Biochemist: This site on a YdcF family protein from Pseudomonadota mixes greasy side chains with charged ones and exposed backbone. How does a nanobody cover the first without burying the rest unpaired?

The target: MAIYLIIFGAAVRADGSASPSLARRVDGAWRYALAQPGAVRFLATGGVGRHGPAEALVMRDLLLARGCDEQLILLETQAGDTLESVVRCERILAGLTDIELVAVCTSGYHQYRCALLLRLLGYRVALPAMPADRPFLGGFTWGRYVAKECLALPYDVLLLLLFKLGRGLRRR

The starting nanobody, numbered sequentially rather than by an antibody scheme: DVQLVESGGGLVQPGGSLRLSCAASESILKKPSMAWYRQGPGEQRELVAVIDTNGETMYADSVKGRFTISRDNAKNMVYLLMSNLRPEDTAVYYCNRWAFMPWGQGTQVTVSS

Co-folded model of the target and the binder:
């Protein structure tokens, strides 16, 4: 049984390097993983945003630079938004039989939306302490991001529930 | 195929100190994250300490403040300095890459008054 750390992507800079936000998410996930007494695996999720390469690939390279064995890293490189990341990660996780729980590794203002969506898909979810974003963003920008999350949350929940209902109605 | 050999164990009195060593049989080119584990009599193996490529460390609560993990990448060595040893620290100690199997033979540490 293993803890699966899902690391949600953030901006990749024009030169292909991680933005500070992306780097903080990976650093928080790494520190949480080192503290775990049992088995851990990583699932990096995020496709190509404004700049390539895919966010998941940038996160993989940051993990490898910390000394992580590549065999511990799963990749989801297609998602363009949070809901798509959750759905695509669920498809990867559904093929696994060793999941103890899922840890949501993303910026603190973003964690609750990701966690709720994963709980609605039936996973046990942990919310690791992540590096703070407010000191780097400033209070106004941070407040705007929190407000955006508050608006996006009910929208994504509705879409996920409709997606689940649609799958049930299609009789596979 | 990299082999890891633990050494430095022995018999020590409570409050004493030991330094465990972990030698790689060949160069660890990528300098992976390394860990010390232990298994006491009749107990499950537990993670004791981790050191990553950048030298950041993490310790089990039971050993915080008493044990120090370090590495010397030039010599392909990882160390565990154990201070203020207690009878409950009695175990076979193993070194390995973090989150990796299988395990070596380990080195016995016995703390007995």
């Amino acid at each position: 049984m293993a803890i699966y750390l899902i690391i949600f992507g953030a901006a990749v800079r024009a030169d292909g390097s991680a933005s500070p936000s992306l780097a903080r998410r990976v650093d928080g996930a790494w520190r949480y993983a080192l503290a775990q007494p049992g088995a851990v695996r990583f699932l990096a999720t995020g496709g190509v945003g404004r700049h390539g390469p895919a966010e998941a690939l940038v996160m993989r390279d940051l993990l490898l630079a910390r000394g992580c064995d590549e065999q511990l890293i799963l990749l989801e490189t297609q998602a363009g938004d949070t809901l798509e990341s959750v759905v695509r990660c669920e498809r990867i996780l559904a093929g696994l039989t060793d999941i103890e729980l899922v840890a949501v590794c993303t910026s603190g203002y973003h964690q609750y939306r990701c966690a709720l969506l994963l709980r609605l898909l039936g996973y046990r979810v942990a919310l690791p302490a992540m590096p703070a974003d407010r000191p780097f963003l400033g209070g106004f920008t941070w407040g705007r991001y929190v407000a955006k999350e508050c608006l996006a949350l009910p929208y994504d929940v509705l879409l996920l529930l409709l997606f689940k209902l649609g799958r049930g109605l299609r009789r596979r | 195929d990299v082999q890891l050999v633990e050494s430095g164990g022995g018999l020590v009195q409570p409050g004493g100190s030991l330094r465990l060593s972990c030698a790689a049989s060949e160069s660890i080119l990528k300098k992976p994250s390394m860990a010390w584990y232990r298994q006491g009599p009749g107990e499950q193996r537990e993670l004791v300490a981790v050191i990553d490529t950048n030298g950041e460390t993490m310790y089990a609560d039971s050993v915080k403040g008493r044990f120090t993990i370090s590495r010397d990448n030039a010599k392909n060595m990882v160390y565990l300095l154990m201070s203020n040893l207690r009878p409950e620290d009695t175990a076979v100690y193993y070194c390995n890459r973090w989150a990796f199997m299988p395990w070596g033979q380990g080195t016995q540490v016995t703390v007995s008054s």

Structural biologist: Every structure and binding outcome here is computed, not measured. At the start, the binder's CDR3 residue W98 lies against the target's W30, A33, L34, V40 and F42, while CDR1 and CDR2 hydrogen-bond around the target's R66 and G67.

Biochemist: What does M58N do in the binder's CDR2?

Structural biologist: It is predicted to strengthen binding, giving the best design so far. Asparagine rests on the target's L34 and A35 just as methionine does, so the contacts leave the gain unexplained.

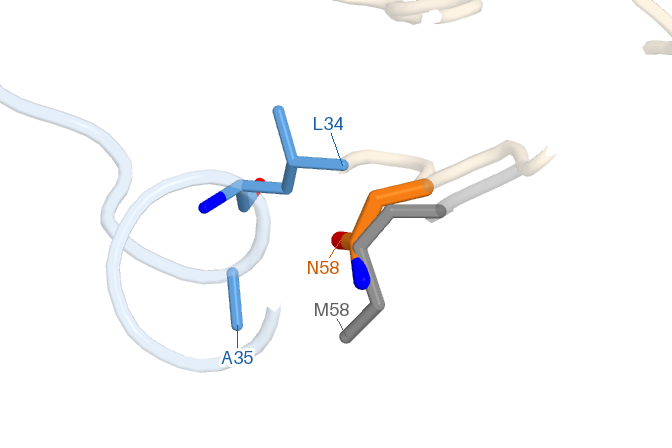
M58N beside the target's L34 and A35, with the old side chain gray, the new one orange and target residues blue. The close-ups each come from a single predicted structure, whose polar contacts are dashed; only those that persist from model to model count as bonds in the text.

Biochemist: And adding E56I, also in CDR2?

Structural biologist: The modelled interaction gets stronger, and the swap stays. Glutamate forms salt bridges with the target's R31 and R66 but sits near its like-charged D27. Isoleucine simply leans on R31, and the binder's D52 also loses its bridge to R66. Nonpolar contact and relief from repulsion may outweigh the lost ion pairs.

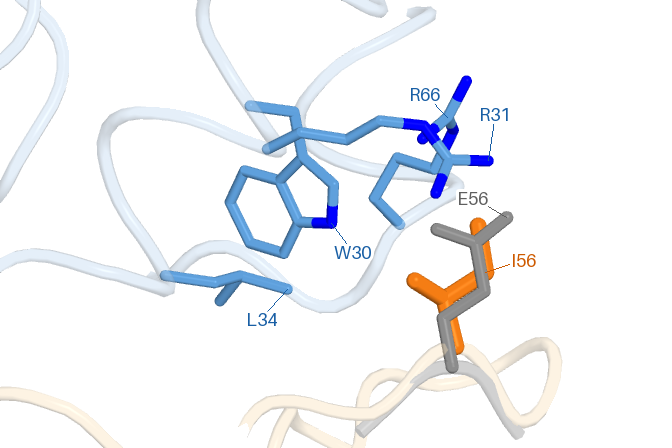
E56I with the target's W30, R31, L34 and R66.

Biochemist: What about I56N at that position?

Structural biologist: That design is far less likely to bind, by the model, which cannot place it reliably. Asparagine is neutral too, so removing charge seems insufficient; isoleucine's contact with the target's R31 probably matters. I56 stays.

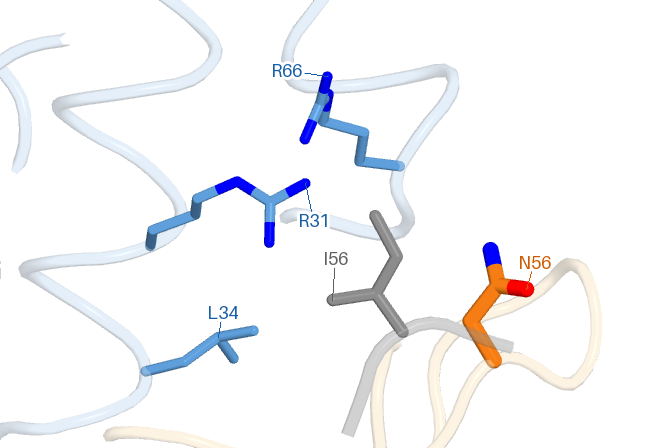
I56N with the target's R31, L34 and R66.

Biochemist: How does V50I fare in CDR2?

Structural biologist: It is expected to hurt badly, so valine remains. V50 touches the target's L34, and with isoleucine no dependable arrangement emerges. There may be no room for another carbon.

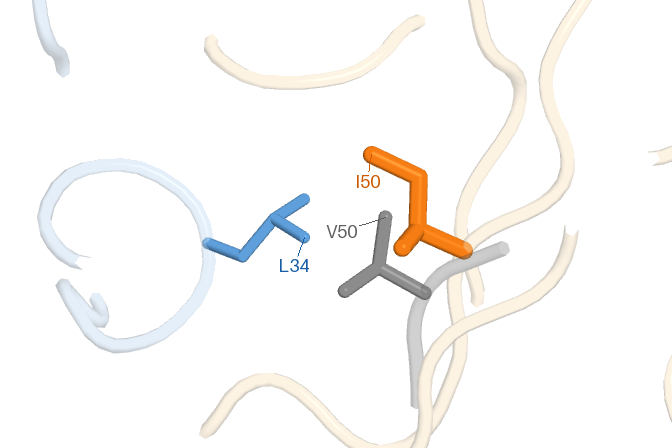
V50I beside the target's L34.

Biochemist: And N58Y?

Structural biologist: Predicted binding weakens sharply, and we keep N58. Asparagine lies against the target's L34 and A35, whereas tyrosine leaves the complex uncertain. Perhaps the ring is too bulky there.

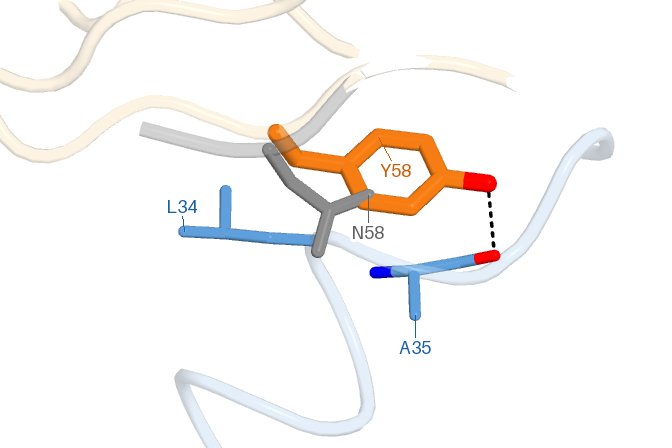
N58Y with the target's L34 and A35.

Biochemist: In CDR1, what comes of P32E?

Structural biologist: The modelled interaction gets weaker, so proline stays. Both residues only graze the target's G67, while the binder's T53 trades a backbone hydrogen bond from G67 to A65. The new charge might sit poorly near the target's D69, but the contacts don't show that.

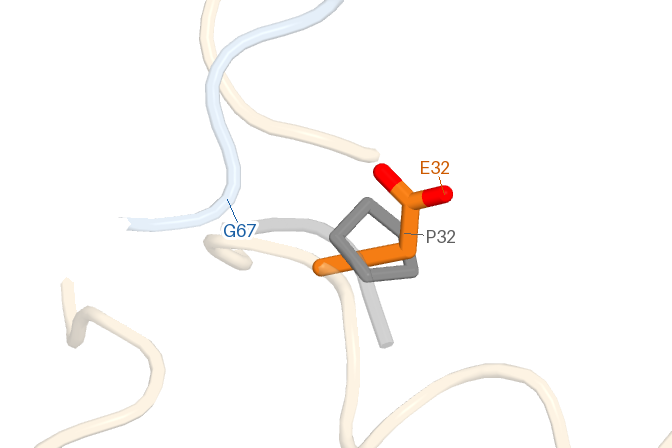
P32E near the target's G67.

Biochemist: Next door, S33N?

Structural biologist: It is predicted to bind far more weakly and is dropped. Serine nestles against the target's W30 and hydrogen-bonds to the backbone of R66 and G67. With asparagine the model finds no convincing fit, suggesting a cramped spot.

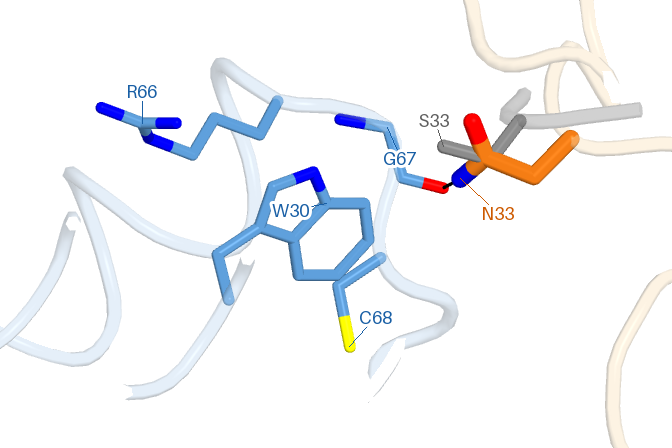
S33N with the target's W30, R66, G67 and C68.

Biochemist: What happens with D52E in CDR2?

Structural biologist: Binding becomes far less likely, by the model, so D52 remains. Aspartate touches and hydrogen-bonds to the target's W30; glutamate yields no trustworthy complex. With charge unchanged, reach is the likely problem.

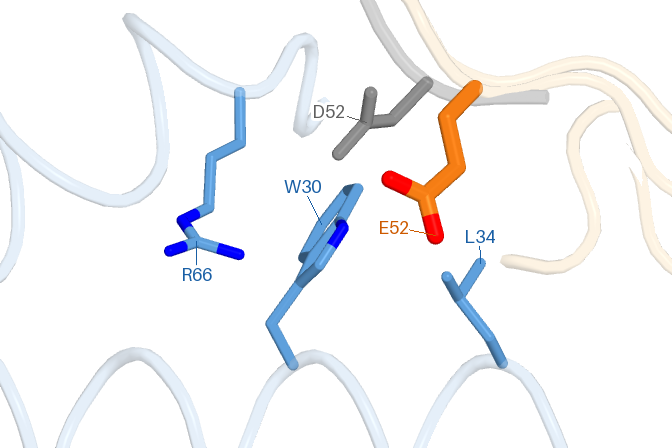
D52E with the target's W30, L34 and R66.

Biochemist: And S33A together with N54Y?

Structural biologist: The modelled interaction gets much stronger, making this the best design so far. Alanine gives up serine's hydrogen bond to the target's R66, but keeps the W30 contact and the backbone bond to G67, now fitting against that glycine too. In CDR2, tyrosine covers the target's A65 and R66, which asparagine only brushes, and the binder's D52 regains its salt bridge with R66. Neither swap can take the credit alone.

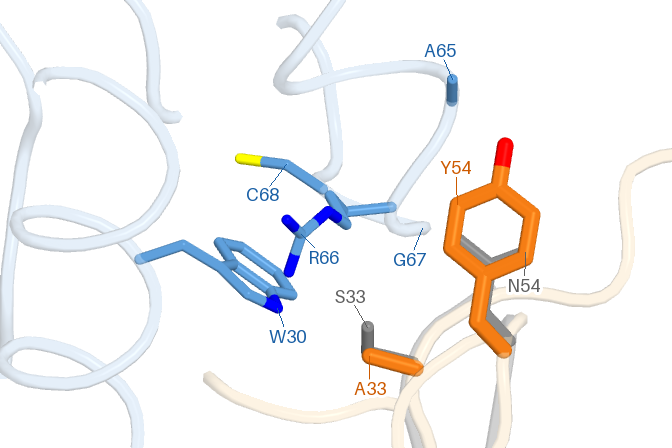
S33A and N54Y with the target's W30, A65, R66, G67 and C68.

Biochemist: Moving to CDR3, F100M?

Structural biologist: Predicted binding is essentially unchanged, so F100 stays. Phenylalanine touches the target's D69; methionine reaches L72 as well, to no evident benefit.

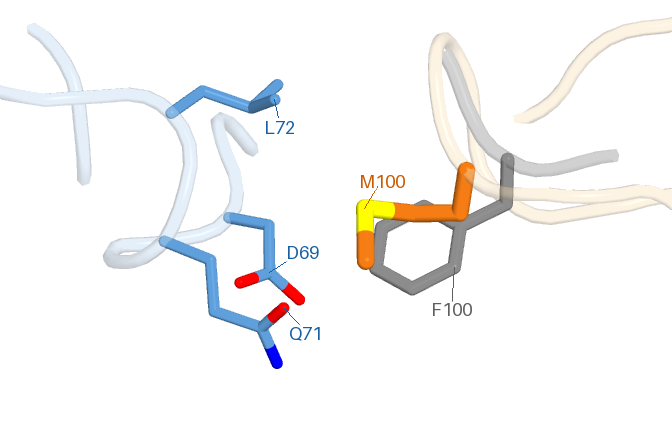
F100M with the target's D69, Q71 and L72.

Biochemist: What does A99R do beside it?

Structural biologist: It is expected to help and is carried forward. Alanine touches the target's L72, while arginine lies along G38 and hydrogen-bonds to the backbone of Q36, P37 and G38. A long side chain rich in donors plausibly suits that loop's exposed carbonyls.

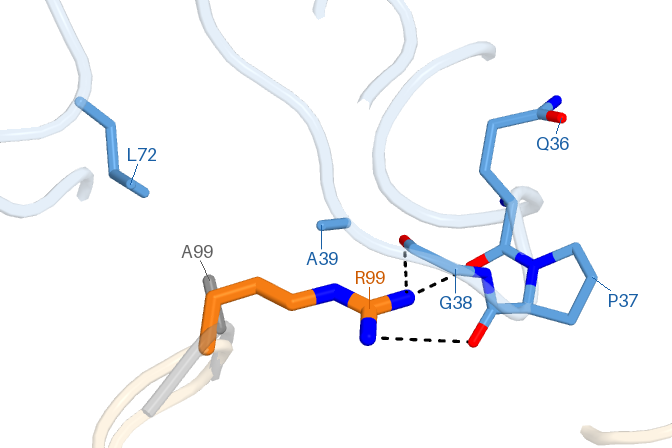
A99R with the target's Q36, P37, G38, A39 and L72.

Biochemist: Back in CDR2, T53L?

Structural biologist: This design is predicted to bind much more weakly, so threonine remains. T53 sits against the target's R66 and hydrogen-bonds to the backbone of R66 and G67. Leucine, lacking a hydroxyl, merely skims A65 and R66. The binder's A33 and R99 also lose their close fit against G67 and G38, so T53 may help seat the wider interface.

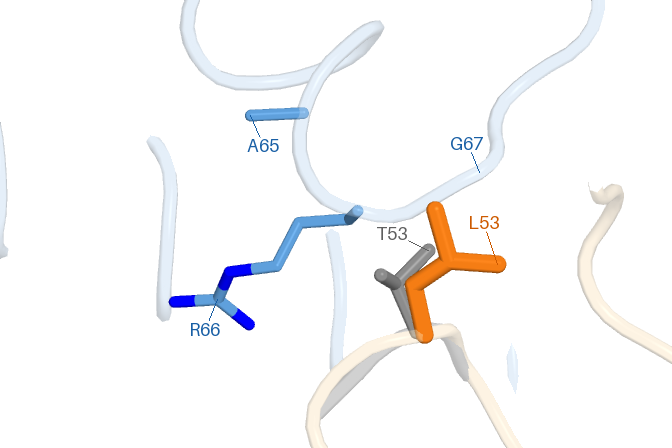
T53L with the target's A65, R66 and G67.

Biochemist: How about R97L in CDR3?

Structural biologist: The modelled interaction gets far weaker, and we keep arginine. It forms a salt bridge with the target's D69, whereas leucine makes no lasting contact. The binder's T53 gains a bond to the target's A65 backbone, which apparently cannot replace that ion pair.

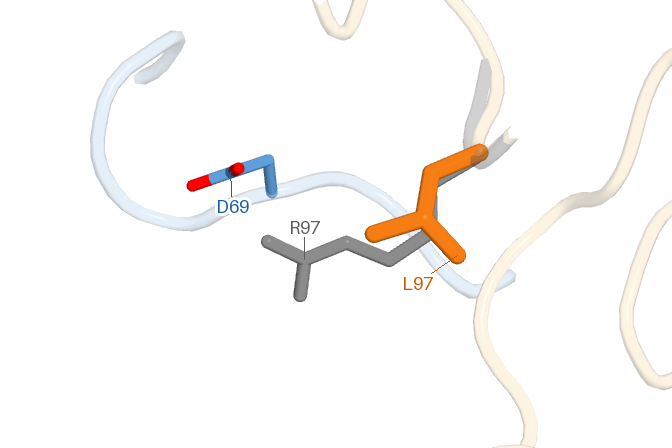
R97L near the target's D69.

Biochemist: And N58L combined with F100L?

Structural biologist: Together they are expected to hurt greatly, and neither is kept. L58 retains asparagine's contacts with the target's L34 and A35. L100 meets D69 and Q71, where phenylalanine in the best design so far hardly reaches D69. These contacts explain neither the loss nor which swap causes it.

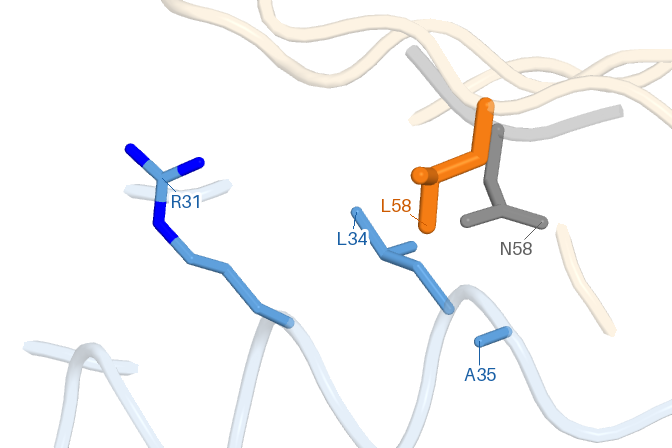
N58L with the target's R31, L34 and A35.

Biochemist: What of L29I in CDR1?

Structural biologist: The model sees about the same binding, so leucine stays. Neither residue consistently touches the target.

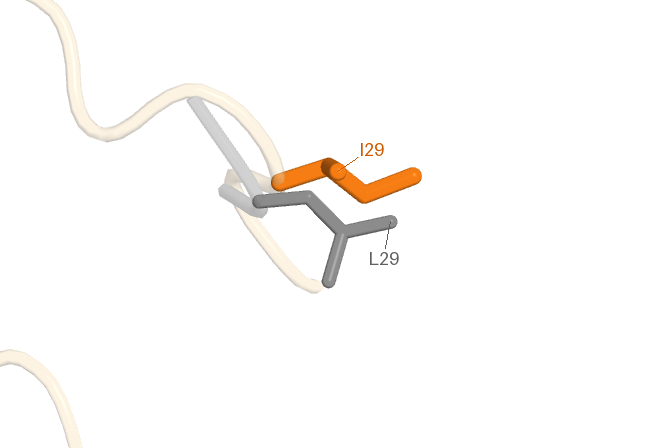
L29I, with no target residue close enough to draw.

Biochemist: And P32G with A33G?

Structural biologist: That pair is predicted to weaken binding severely and is set aside. Position 32 still just grazes the target's G67. G33 keeps the backbone bond to G67 but loses alanine's snug contact with W30 and G67. The binder's T53 also loses hydrogen bonds to R66 and G67, gaining one to A65. A missing methyl or a floppier loop could be responsible; the design doesn't separate them.

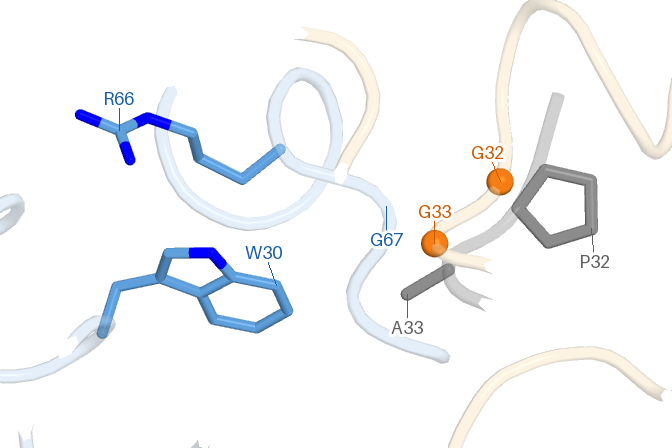
P32G and A33G with the target's W30, R66 and G67.

Biochemist: What does P32Y do?

Structural biologist: It is predicted to bind more tightly and is kept. Tyrosine rests against the target's D69, where proline only brushes G67. The binder's T53 shifts a hydrogen bond from G67 to A65, but it does so with P32E too, so the ring's new contact is the likelier explanation.

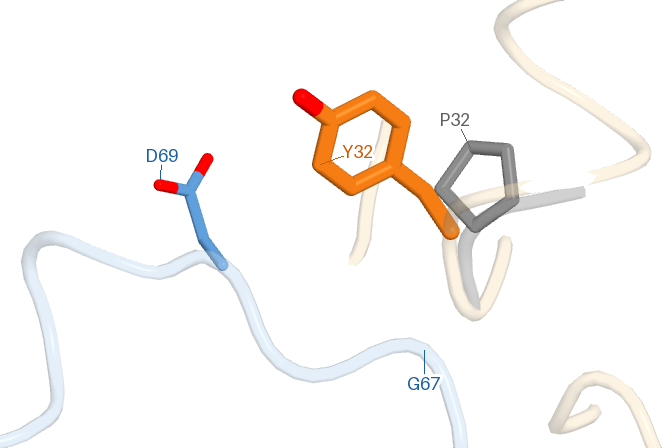
P32Y with the target's G67 and D69.

Biochemist: Which design is best overall?

Structural biologist: That one, carrying P32Y, S33A, N54Y, E56I, M58N and A99R. Its interface is confidently modelled, and it is far more likely to bind than the start, by the model.

Its sequence: DVQLVESGGGLVQPGGSLRLSCAASESILKKYAMAWYRQGPGEQRELVAVIDTYGITNYADSVKGRFTISRDNAKNMVYLLMSNLRPEDTAVYYCNRWRFMPWGQGTQVTVSS

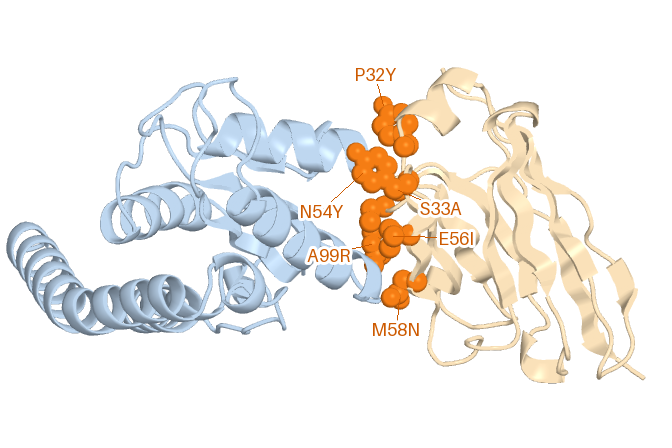
The final complex, with the target pale blue, the binder pale orange and side chains that differ from the start as orange spheres.

Biochemist: So what does this target want from a binder?

Structural biologist: The predictions favor a nonpolar center ringed by precisely placed polar groups. The binder's W98, never varied, covers the target's patch around W30, L34 and F42, with V50 also against L34. Short, acidic D52 engages the target's W30 and R66, and T53 bonds to the nearby backbone. Arginines at binder positions 97 and 99 serve the target's D69 and its Q36 to G38 loop.

Around these, the model prefers isoleucine at binder position 56 against the target's R31, asparagine at 58, tyrosine at 32 against D69, and small A33 paired with aromatic Y54. It disfavors enlarging binder positions 50 and 52, asparagine at 33 or 56, tyrosine at 58, glutamate at 32, and leucine at 53 or 97. Paired glycines at 32 and 33, or paired leucines at 58 and 100, are also expected to hurt.